Mutating a minibinder against a bacterial TfoX N-terminal domain-containing protein

The target is a bacterial TfoX N-terminal domain-containing protein, or possibly one domain of it: MTMSPNFREYLVDQLEPFGPVTAKRMFGGGGLFRDGTMFALIADDVLYLKADEQNQADFEDRGMGPFFYEKKDRKEPVKMSYWEVPPNVLEDPGELCQWAVRAWEAARRSGTGKKNKKKAGAAPGGAQ

The starting design is a helical minibinder of 63 residues: MMTREERLERLIKRFIRKGVAQGMDYNEMLFFLFELLGDKYSDEEIERTFEKYYREYEALKNQ

A model of the two together, with the target as the first chain:
């Protein structure tokens, strides 16, 4: 899992209108934070944005998928709540910032437990 | 003097508080703990300890 310095710098520059973003190196990859909230995951220089039932369709409509983590002791992958950003969104600062706002809002909902309480098991095997 | 198990507990308790404050959910925090601690602790030790203290944290936060 990696986050190169060049990719980190690119993302911080692209996200300037969204707000001050802090990139933290985490185990070779990275997390992106705004105002203390983690809204993005970087693995192998791929940007994934936090998603829940309110913004997940944006990713699905573009054919994007979630990040999966494989457990060492099990063969079943764990679906993470981070979805790959489409290339055309990644290349457009205006679009990227709009998607980042929705991701940040999803992360805030997750941290406060405000999921509208409709479904806790929206993701296969990922929820609780 | 902390034992190996006490060290793991301290690390995980601290991580849970920070991760929740940063908007991380259960699976996100567990993923990062596997990456952070996997060199020194088995996945089973990490997951068992995390589940115990995550449940305790949830109970206290809801009071």
């Amino acid at each position: 899992m990696t986050m190169s310095p060049n990719f980190r710098e690119y993302l911080v520059d692209q996200l300037e209108p969204f707000g001050p973003v802090t990139a933290k190196r985490m185990f070779g990859g990275g997390g992106l934070f705004r105002d203390g909230t983690m809204f993005a995951l970087i693995a192998d220089d791929v940007l994934y944005l936090k998603a829940d039932e309110q913004n997940q369709a944006d990713f699905e409509d573009r054919g994007m998928g979630p990040f999966f983590y494989e457990k060492k002791d099990r063969k079943e992958p764990v679906k993470m709540s981070y979805w790959e950003v489409p290339p055309n969104v990644l290349e457009d600062p205006g679009e990227l910032c709009q998607w980042a706002v929705r991701a940040w809002e999803a992360a805030r909902r997750s941290g406060t437990g405000k999921k509208n309480k409709k479904k806790a098991g929206a993701a296969p095997g990922g929820a609780q | 003097m902390m034992t190996r198990e006490e060290r793991l507990e301290r690390l995980i308790k601290r991580f849970i508080r920070k991760g929740v404050a940063q908007g991380m959910d259960y699976n996100e925090m567990l993923f990062f703990l596997f990456e952070l601690l996997g060199d020194k602790y088995s996945d089973e030790e990490i997951e068992r300890t995390f589940e115990k203290y995550y449940r305790e944290y949830e109970a206290l936060k809801n009071q």

The target site offers greasy side chains around Met26, Phe27 and Met38, and more at Phe67, Tyr69 and Met80. Its polar groups include Lys50, Ser81 and Ser110. All structures and outcomes here are computed, not measured, with binding predicted from a model's score for the interface. Each round mutates the baseline, meaning the best design so far. Initially that is the starting design, which the model cannot place reliably on the target.

Round 1 pairs Gln22Trp in helix 1 with Asn27Thr in helix 2 and ranks about level with the baseline. Trp22 lies against target Met26 and Phe33, with a backbone hydrogen bond to Met38, while Thr27 only grazes target Val78 and Lys79. These plausible contacts bring no clear gain, and neither mutation is kept.

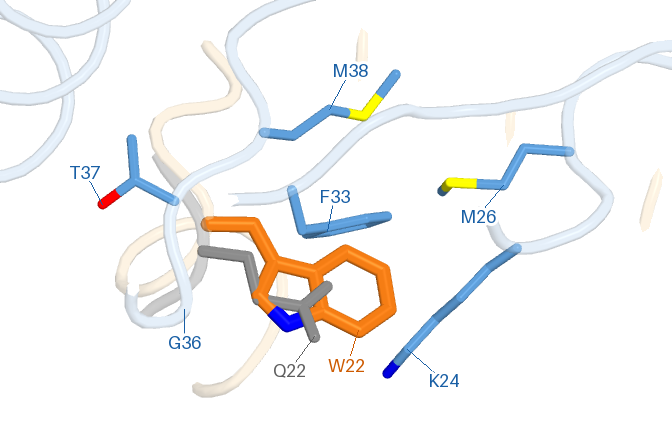
Gln22Trp near target Met26, Phe33 and Met38, with the old side chain gray, the new one orange and target residues blue. Here and below, any dashes link polar atoms that lie close in one sampled model; the text counts only contacts that most of the models share.

Round 2, Glu47Asp in helix 3, leaves predicted affinity essentially unchanged. The side chain is shorter but still acidic, the binder's placement remains uncertain, and Glu47 stays.

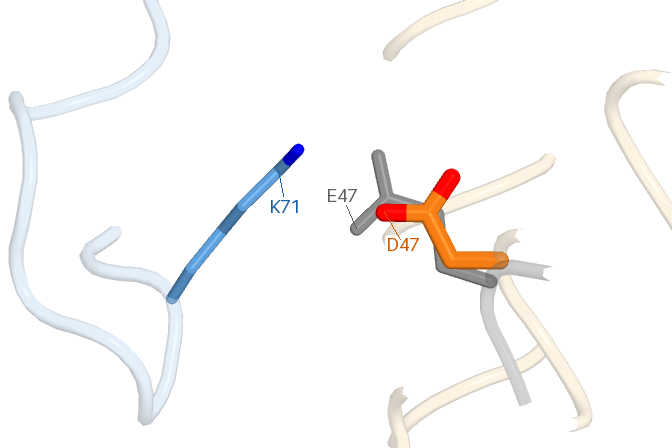
Glu47Asp beside target Lys71.

Round 3 combines Glu35Asn in helix 2 with Glu47Lys and is inferior by the score. The binder becomes more positive, but there is no reliable complex to explain the decline.

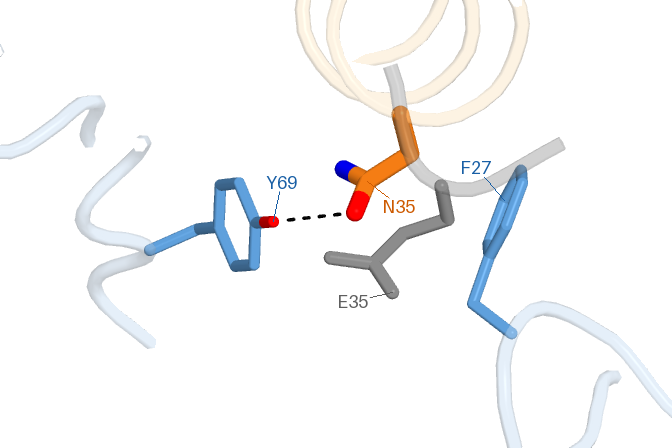
Glu35Asn with target Phe27 and Tyr69.

In round 4, Asp25Lys and Asn27Tyr together rank lower. One reverses a charge in the loop after helix 1 and the other adds bulk nearby. Placement is still unresolved, and neither can be blamed alone.

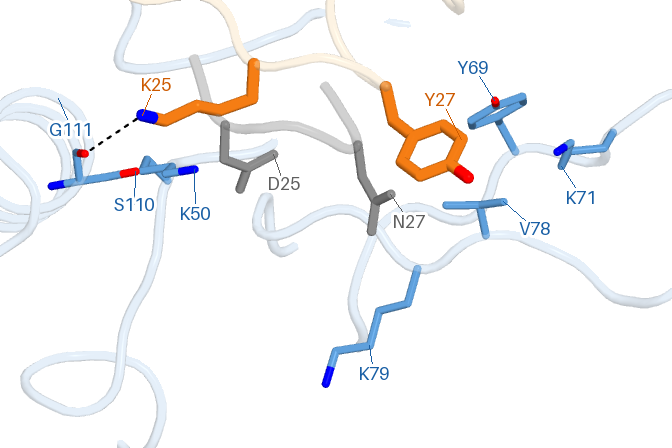
Asp25Lys and Asn27Tyr near target Lys50, Tyr69 and Val78.

Round 5, Asp25Trp, is predicted to be damaging. Again the binder finds no settled position, though the result hints that this loop prefers a small acid to a large ring.

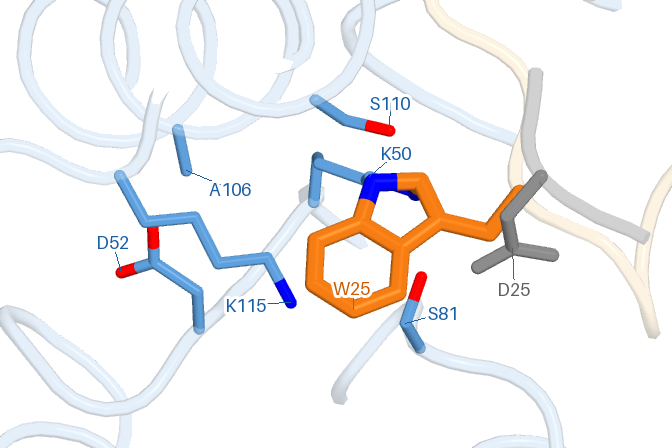
Asp25Trp near target Lys50, Ser81 and Ser110.

Round 6 brings Phe31Tyr and Glu35Lys into helix 2, and predicted affinity increases greatly. The binder now takes up a defined position, with Tyr31 against target Phe67, Tyr69 and Met80, and Lys35 against target Phe27. Tyrosine keeps the ring while adding a hydroxyl, and lysine has a long aliphatic stem that can lie along an aromatic face. Either or both could be responsible, and both enter the baseline.

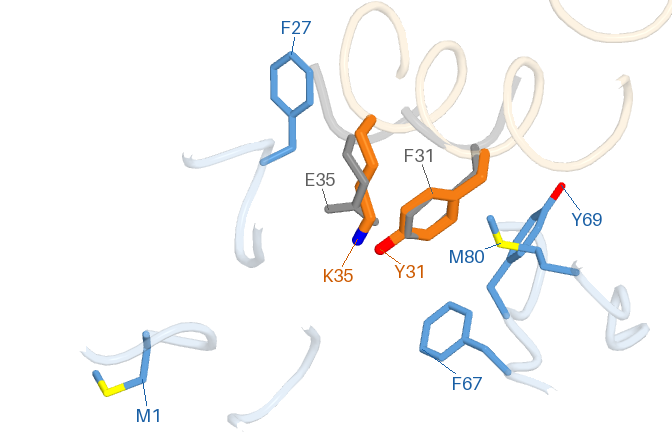
Phe31Tyr and Glu35Lys with target Phe27, Phe67, Tyr69 and Met80.

Round 7, Lys61Glu near the end of helix 3, is predicted to be tolerated. A glancing contact with target Gly113 becomes closer, without clear benefit, so the baseline keeps lysine.

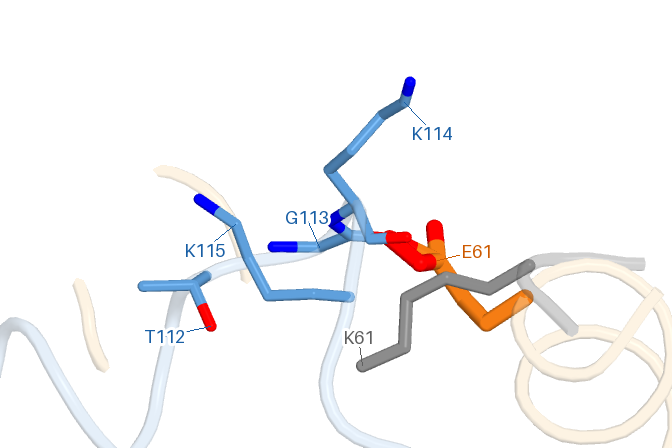
Lys61Glu beside target Thr112, Gly113, Lys114 and Lys115.

With Phe32Leu in helix 2, round 8 is less likely to bind, by the model. Phe32 touches target Met26, Phe27 and Met38, whereas leucine loses Met38. The smaller side chain probably fills this greasy patch less well.

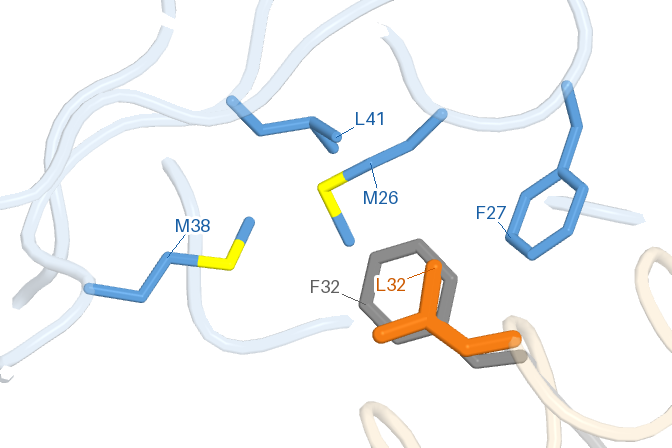
Phe32Leu among target Met26, Phe27, Met38 and Leu41.

Round 9 joins Asp25Pro to Glu28Asp in helix 2 and ranks far lower. In the baseline both acids form salt bridges with target Lys50. Asp25 also hydrogen-bonds to target Ser81, while Glu28 rests against target Met80 and Tyr82 and hydrogen-bonds to the latter. With both changed, the model can no longer seat the binder confidently, and this round alone cannot say which mutation is responsible.

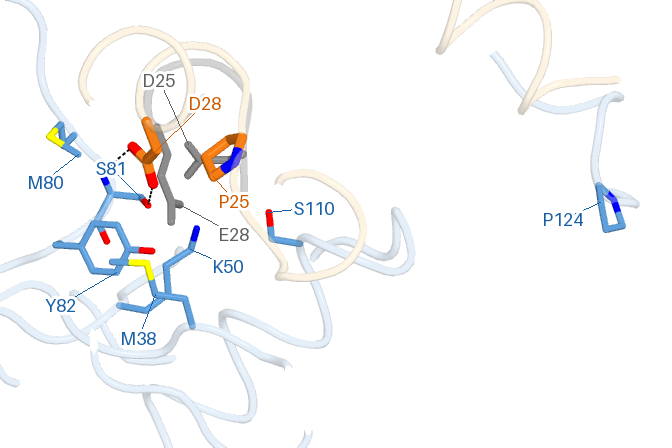
Asp25Pro and Glu28Asp near target Lys50, Met80, Ser81 and Tyr82.

In round 10, Leu36Gln in helix 2 decreases predicted affinity. Glutamine still meets target Phe27, but binder Val20 loses its contact with target Gly111, and binder Gly23 its backbone hydrogen bond to target Lys50. The cost may therefore come from a shift in how the binder sits.

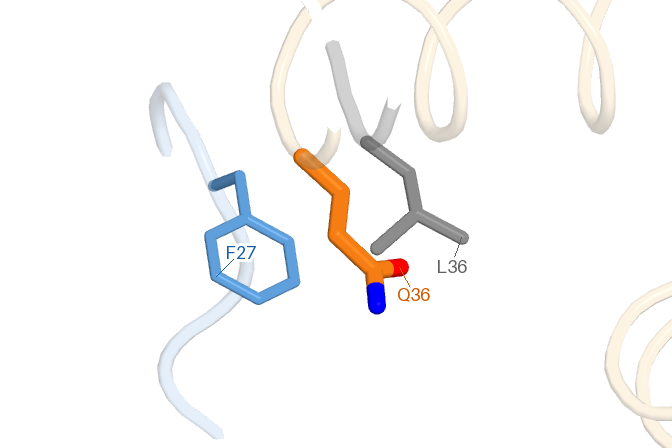
Leu36Gln beside target Phe27.

Round 11, Asp25Glu, is inferior by the score. The longer acid keeps its bonds to target Lys50 and Ser81 and adds one to Ser110, while binder Phe15 reaches target Phe27. However, the same contacts of binder Val20 and Gly23 disappear. The extra methylene plausibly displaces the loop, so length seems to matter as well as charge.

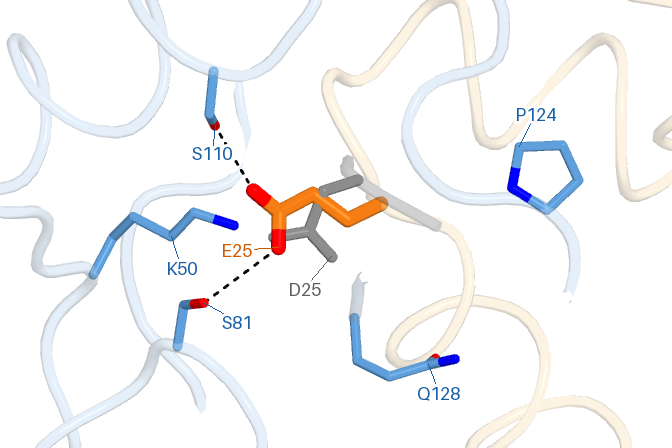
Asp25Glu with target Lys50, Ser81 and Ser110.

Round 12 makes Met24Asp in that loop, and predicted affinity decreases sharply. Methionine only brushes target Met26, Met38, Lys50 and Ser110, and aspartate's contacts are similarly faint, although binder Glu28 loses its hydrogen bond to target Tyr82. That hardly explains so large a fall. Perhaps methionine supports the loop, or another acid beside binder Asp25 and Glu28 is unfavorable.

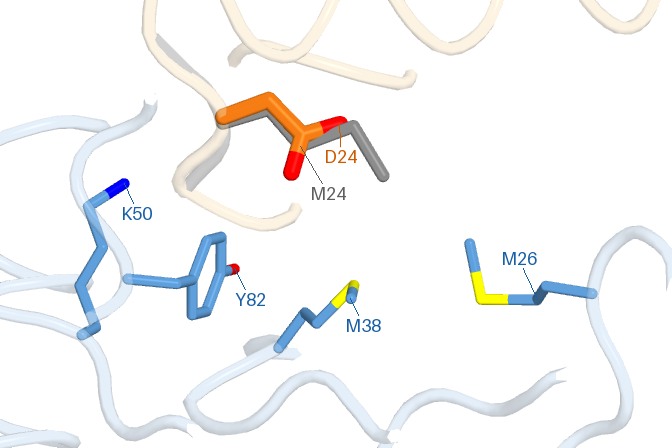
Met24Asp near target Met26, Met38, Lys50 and Tyr82.

Round 13 takes Glu28Asp alone and is far superior by the score, so it becomes the baseline. Asp28 retains the salt bridge to target Lys50 and the contacts with Met80 and Tyr82, but trades the Tyr82 hydrogen bond for bonds to the side chain and backbone of target Ser81. Binder Asp25 moves its hydrogen bond from target Ser81 to Ser110, while binder Tyr31 gains target Met1 and binder Phe32 gains target Met80. The shorter acid may let helix 2 settle closer. This also points to the proline, alone or in combination, as the trouble in round 9.

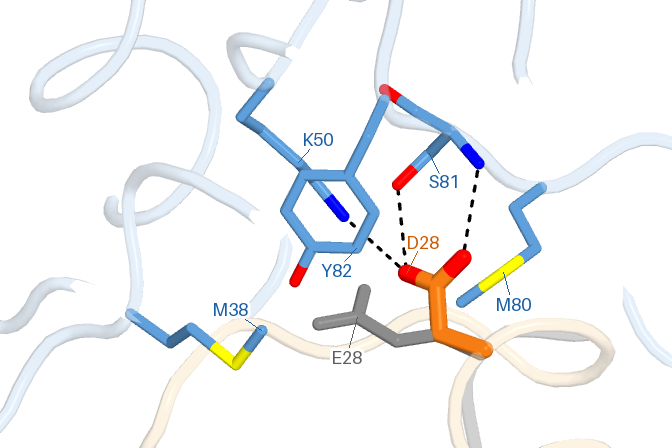
Glu28Asp with target Lys50, Met80, Ser81 and Tyr82.

Round 14 repeats Phe32Leu on this baseline and is predicted to be severely damaging. The ring now spans target Met26, Phe27, Met38, Leu41 and Met80, while leucine reaches only Met26 and Phe27. The penalty exceeds that of round 8, probably because there is more packing to lose.

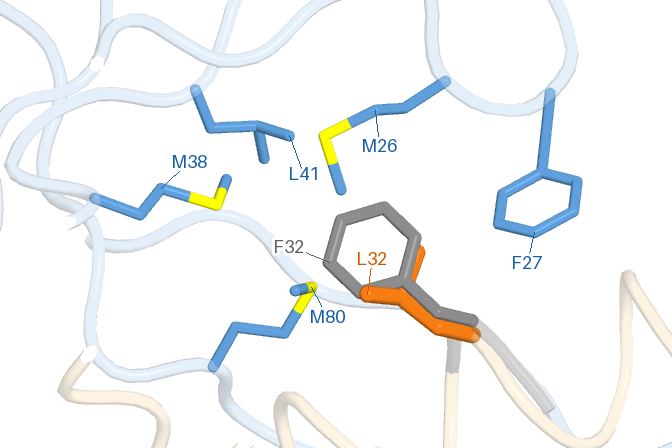
Phe32Leu among target Met26, Phe27, Met38, Leu41 and Met80.

In round 15, Phe15Asn and Lys18Leu in helix 1 leave the ranking much the same. Neither position engages the target consistently, before or after, and the pair is not adopted.

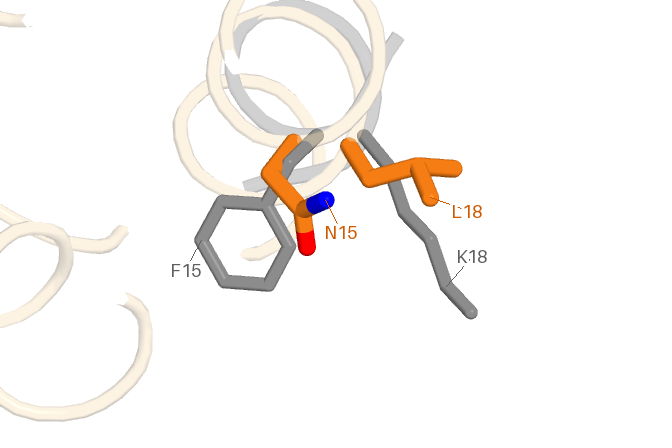
Phe15Asn and Lys18Leu, with no target residue near enough to draw.

Round 16, Tyr31Leu, makes the design much less likely to bind, by the model. Leucine keeps target Tyr69 and Met80 but exchanges Met1 and Phe67 for Val78 and Lys79. Binder Asn27 loses its backbone hydrogen bond to target Tyr69, and a new contact between binder Phe15 and target Phe27 does not compensate. A long, flat ring appears to suit this aromatic patch better than a branched chain.

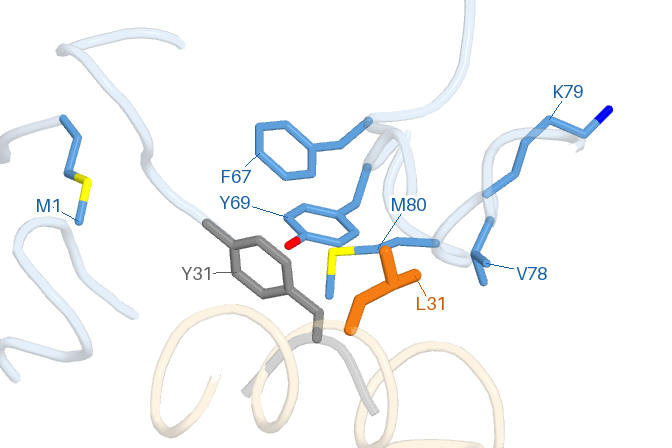
Tyr31Leu with target Met1, Phe67, Tyr69, Val78, Lys79 and Met80.

Phe34Leu in helix 2, round 17, is predicted to be tolerated but is not retained. Leucine stays against target Lys71 and lets go of Tyr69, while binder Glu47 gains a salt bridge to target Arg74. Either this ring contributes little or the new bridge offsets its loss.

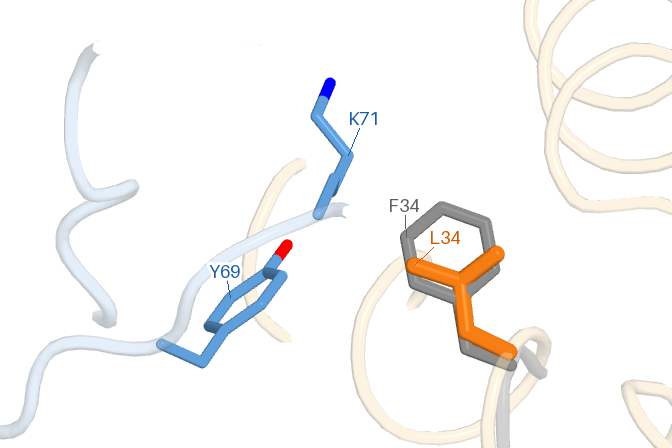
Phe34Leu beside target Tyr69 and Lys71.

Round 18 combines Lys18Leu with Leu36Gln and ranks alongside the baseline, which stands. Position 18 still makes no lasting contact, and Gln36, like leucine, meets target Phe27. Binder Tyr31 and Lys35 pick up target Gly28, while Tyr31 loses target Met1 and binder Phe32 loses target Phe27. Glutamine's cost in round 10 thus seems to depend on context, with either Asp28 or Leu18 in the binder possibly making the difference.

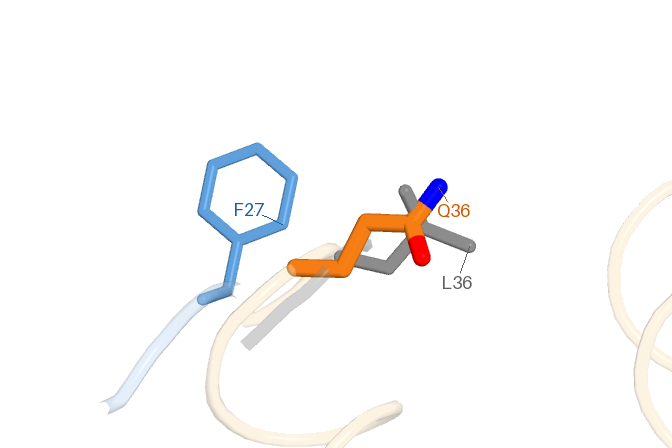
Leu36Gln next to target Phe27.

Round 19, Phe15Asn alone, has no clear effect on predicted affinity and is not kept. Neither side chain holds a steady contact with the target. Elsewhere, binder Glu47 pairs with target Arg74 and binder Lys61 meets target Gly113, apparently to little benefit.

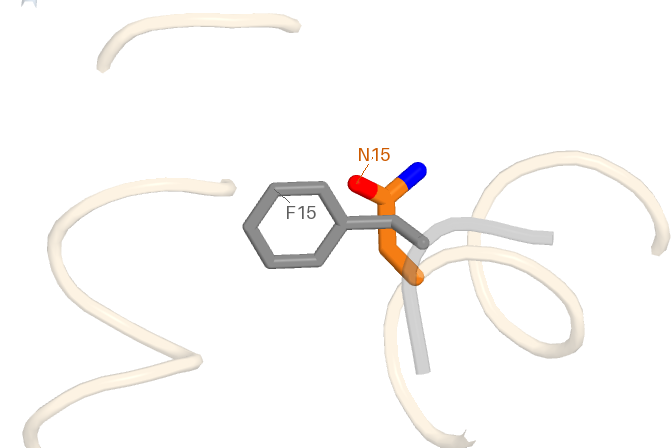
Phe15Asn, with no target residue within drawing range.

The best design overall comes from round 13 and carries Glu28Asp, Phe31Tyr and Glu35Lys. It ranks far higher than the start and has a confidently predicted interface: MMTREERLERLIKRFIRKGVAQGMDYNDMLYFLFKLLGDKYSDEEIERTFEKYYREYEALKNQ

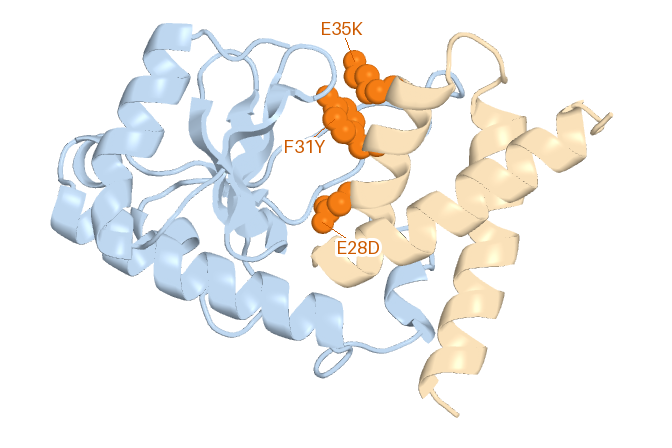
The final complex, with the target pale blue, the binder pale orange and side chains that differ from the start as orange spheres.

The predictions favor a binder that presents aromatic rings from helix 2 alongside short acids. Binder Tyr31 covers target Phe67, Tyr69 and Met80, and binder Phe32 fills the patch around target Met26, Met38 and Leu41. Aspartates at binder positions 25 and 28 share target Lys50 and hydrogen-bond to Ser110 and Ser81, and each ranks above glutamate. Binder Lys35 and Leu36 lie against target Phe27, although the gain from introducing Lys35 cannot be separated from that of Tyr31.

By the model, the things to avoid in the binder are leucine at 31 or 32, aspartate in place of Met24, and replacing Asp25. Leucine is the safer choice at 36, where glutamine is tolerated in only one of the settings tried. Binder positions 15, 18, 34 and 61 accept the mutations tested with little change in predicted affinity.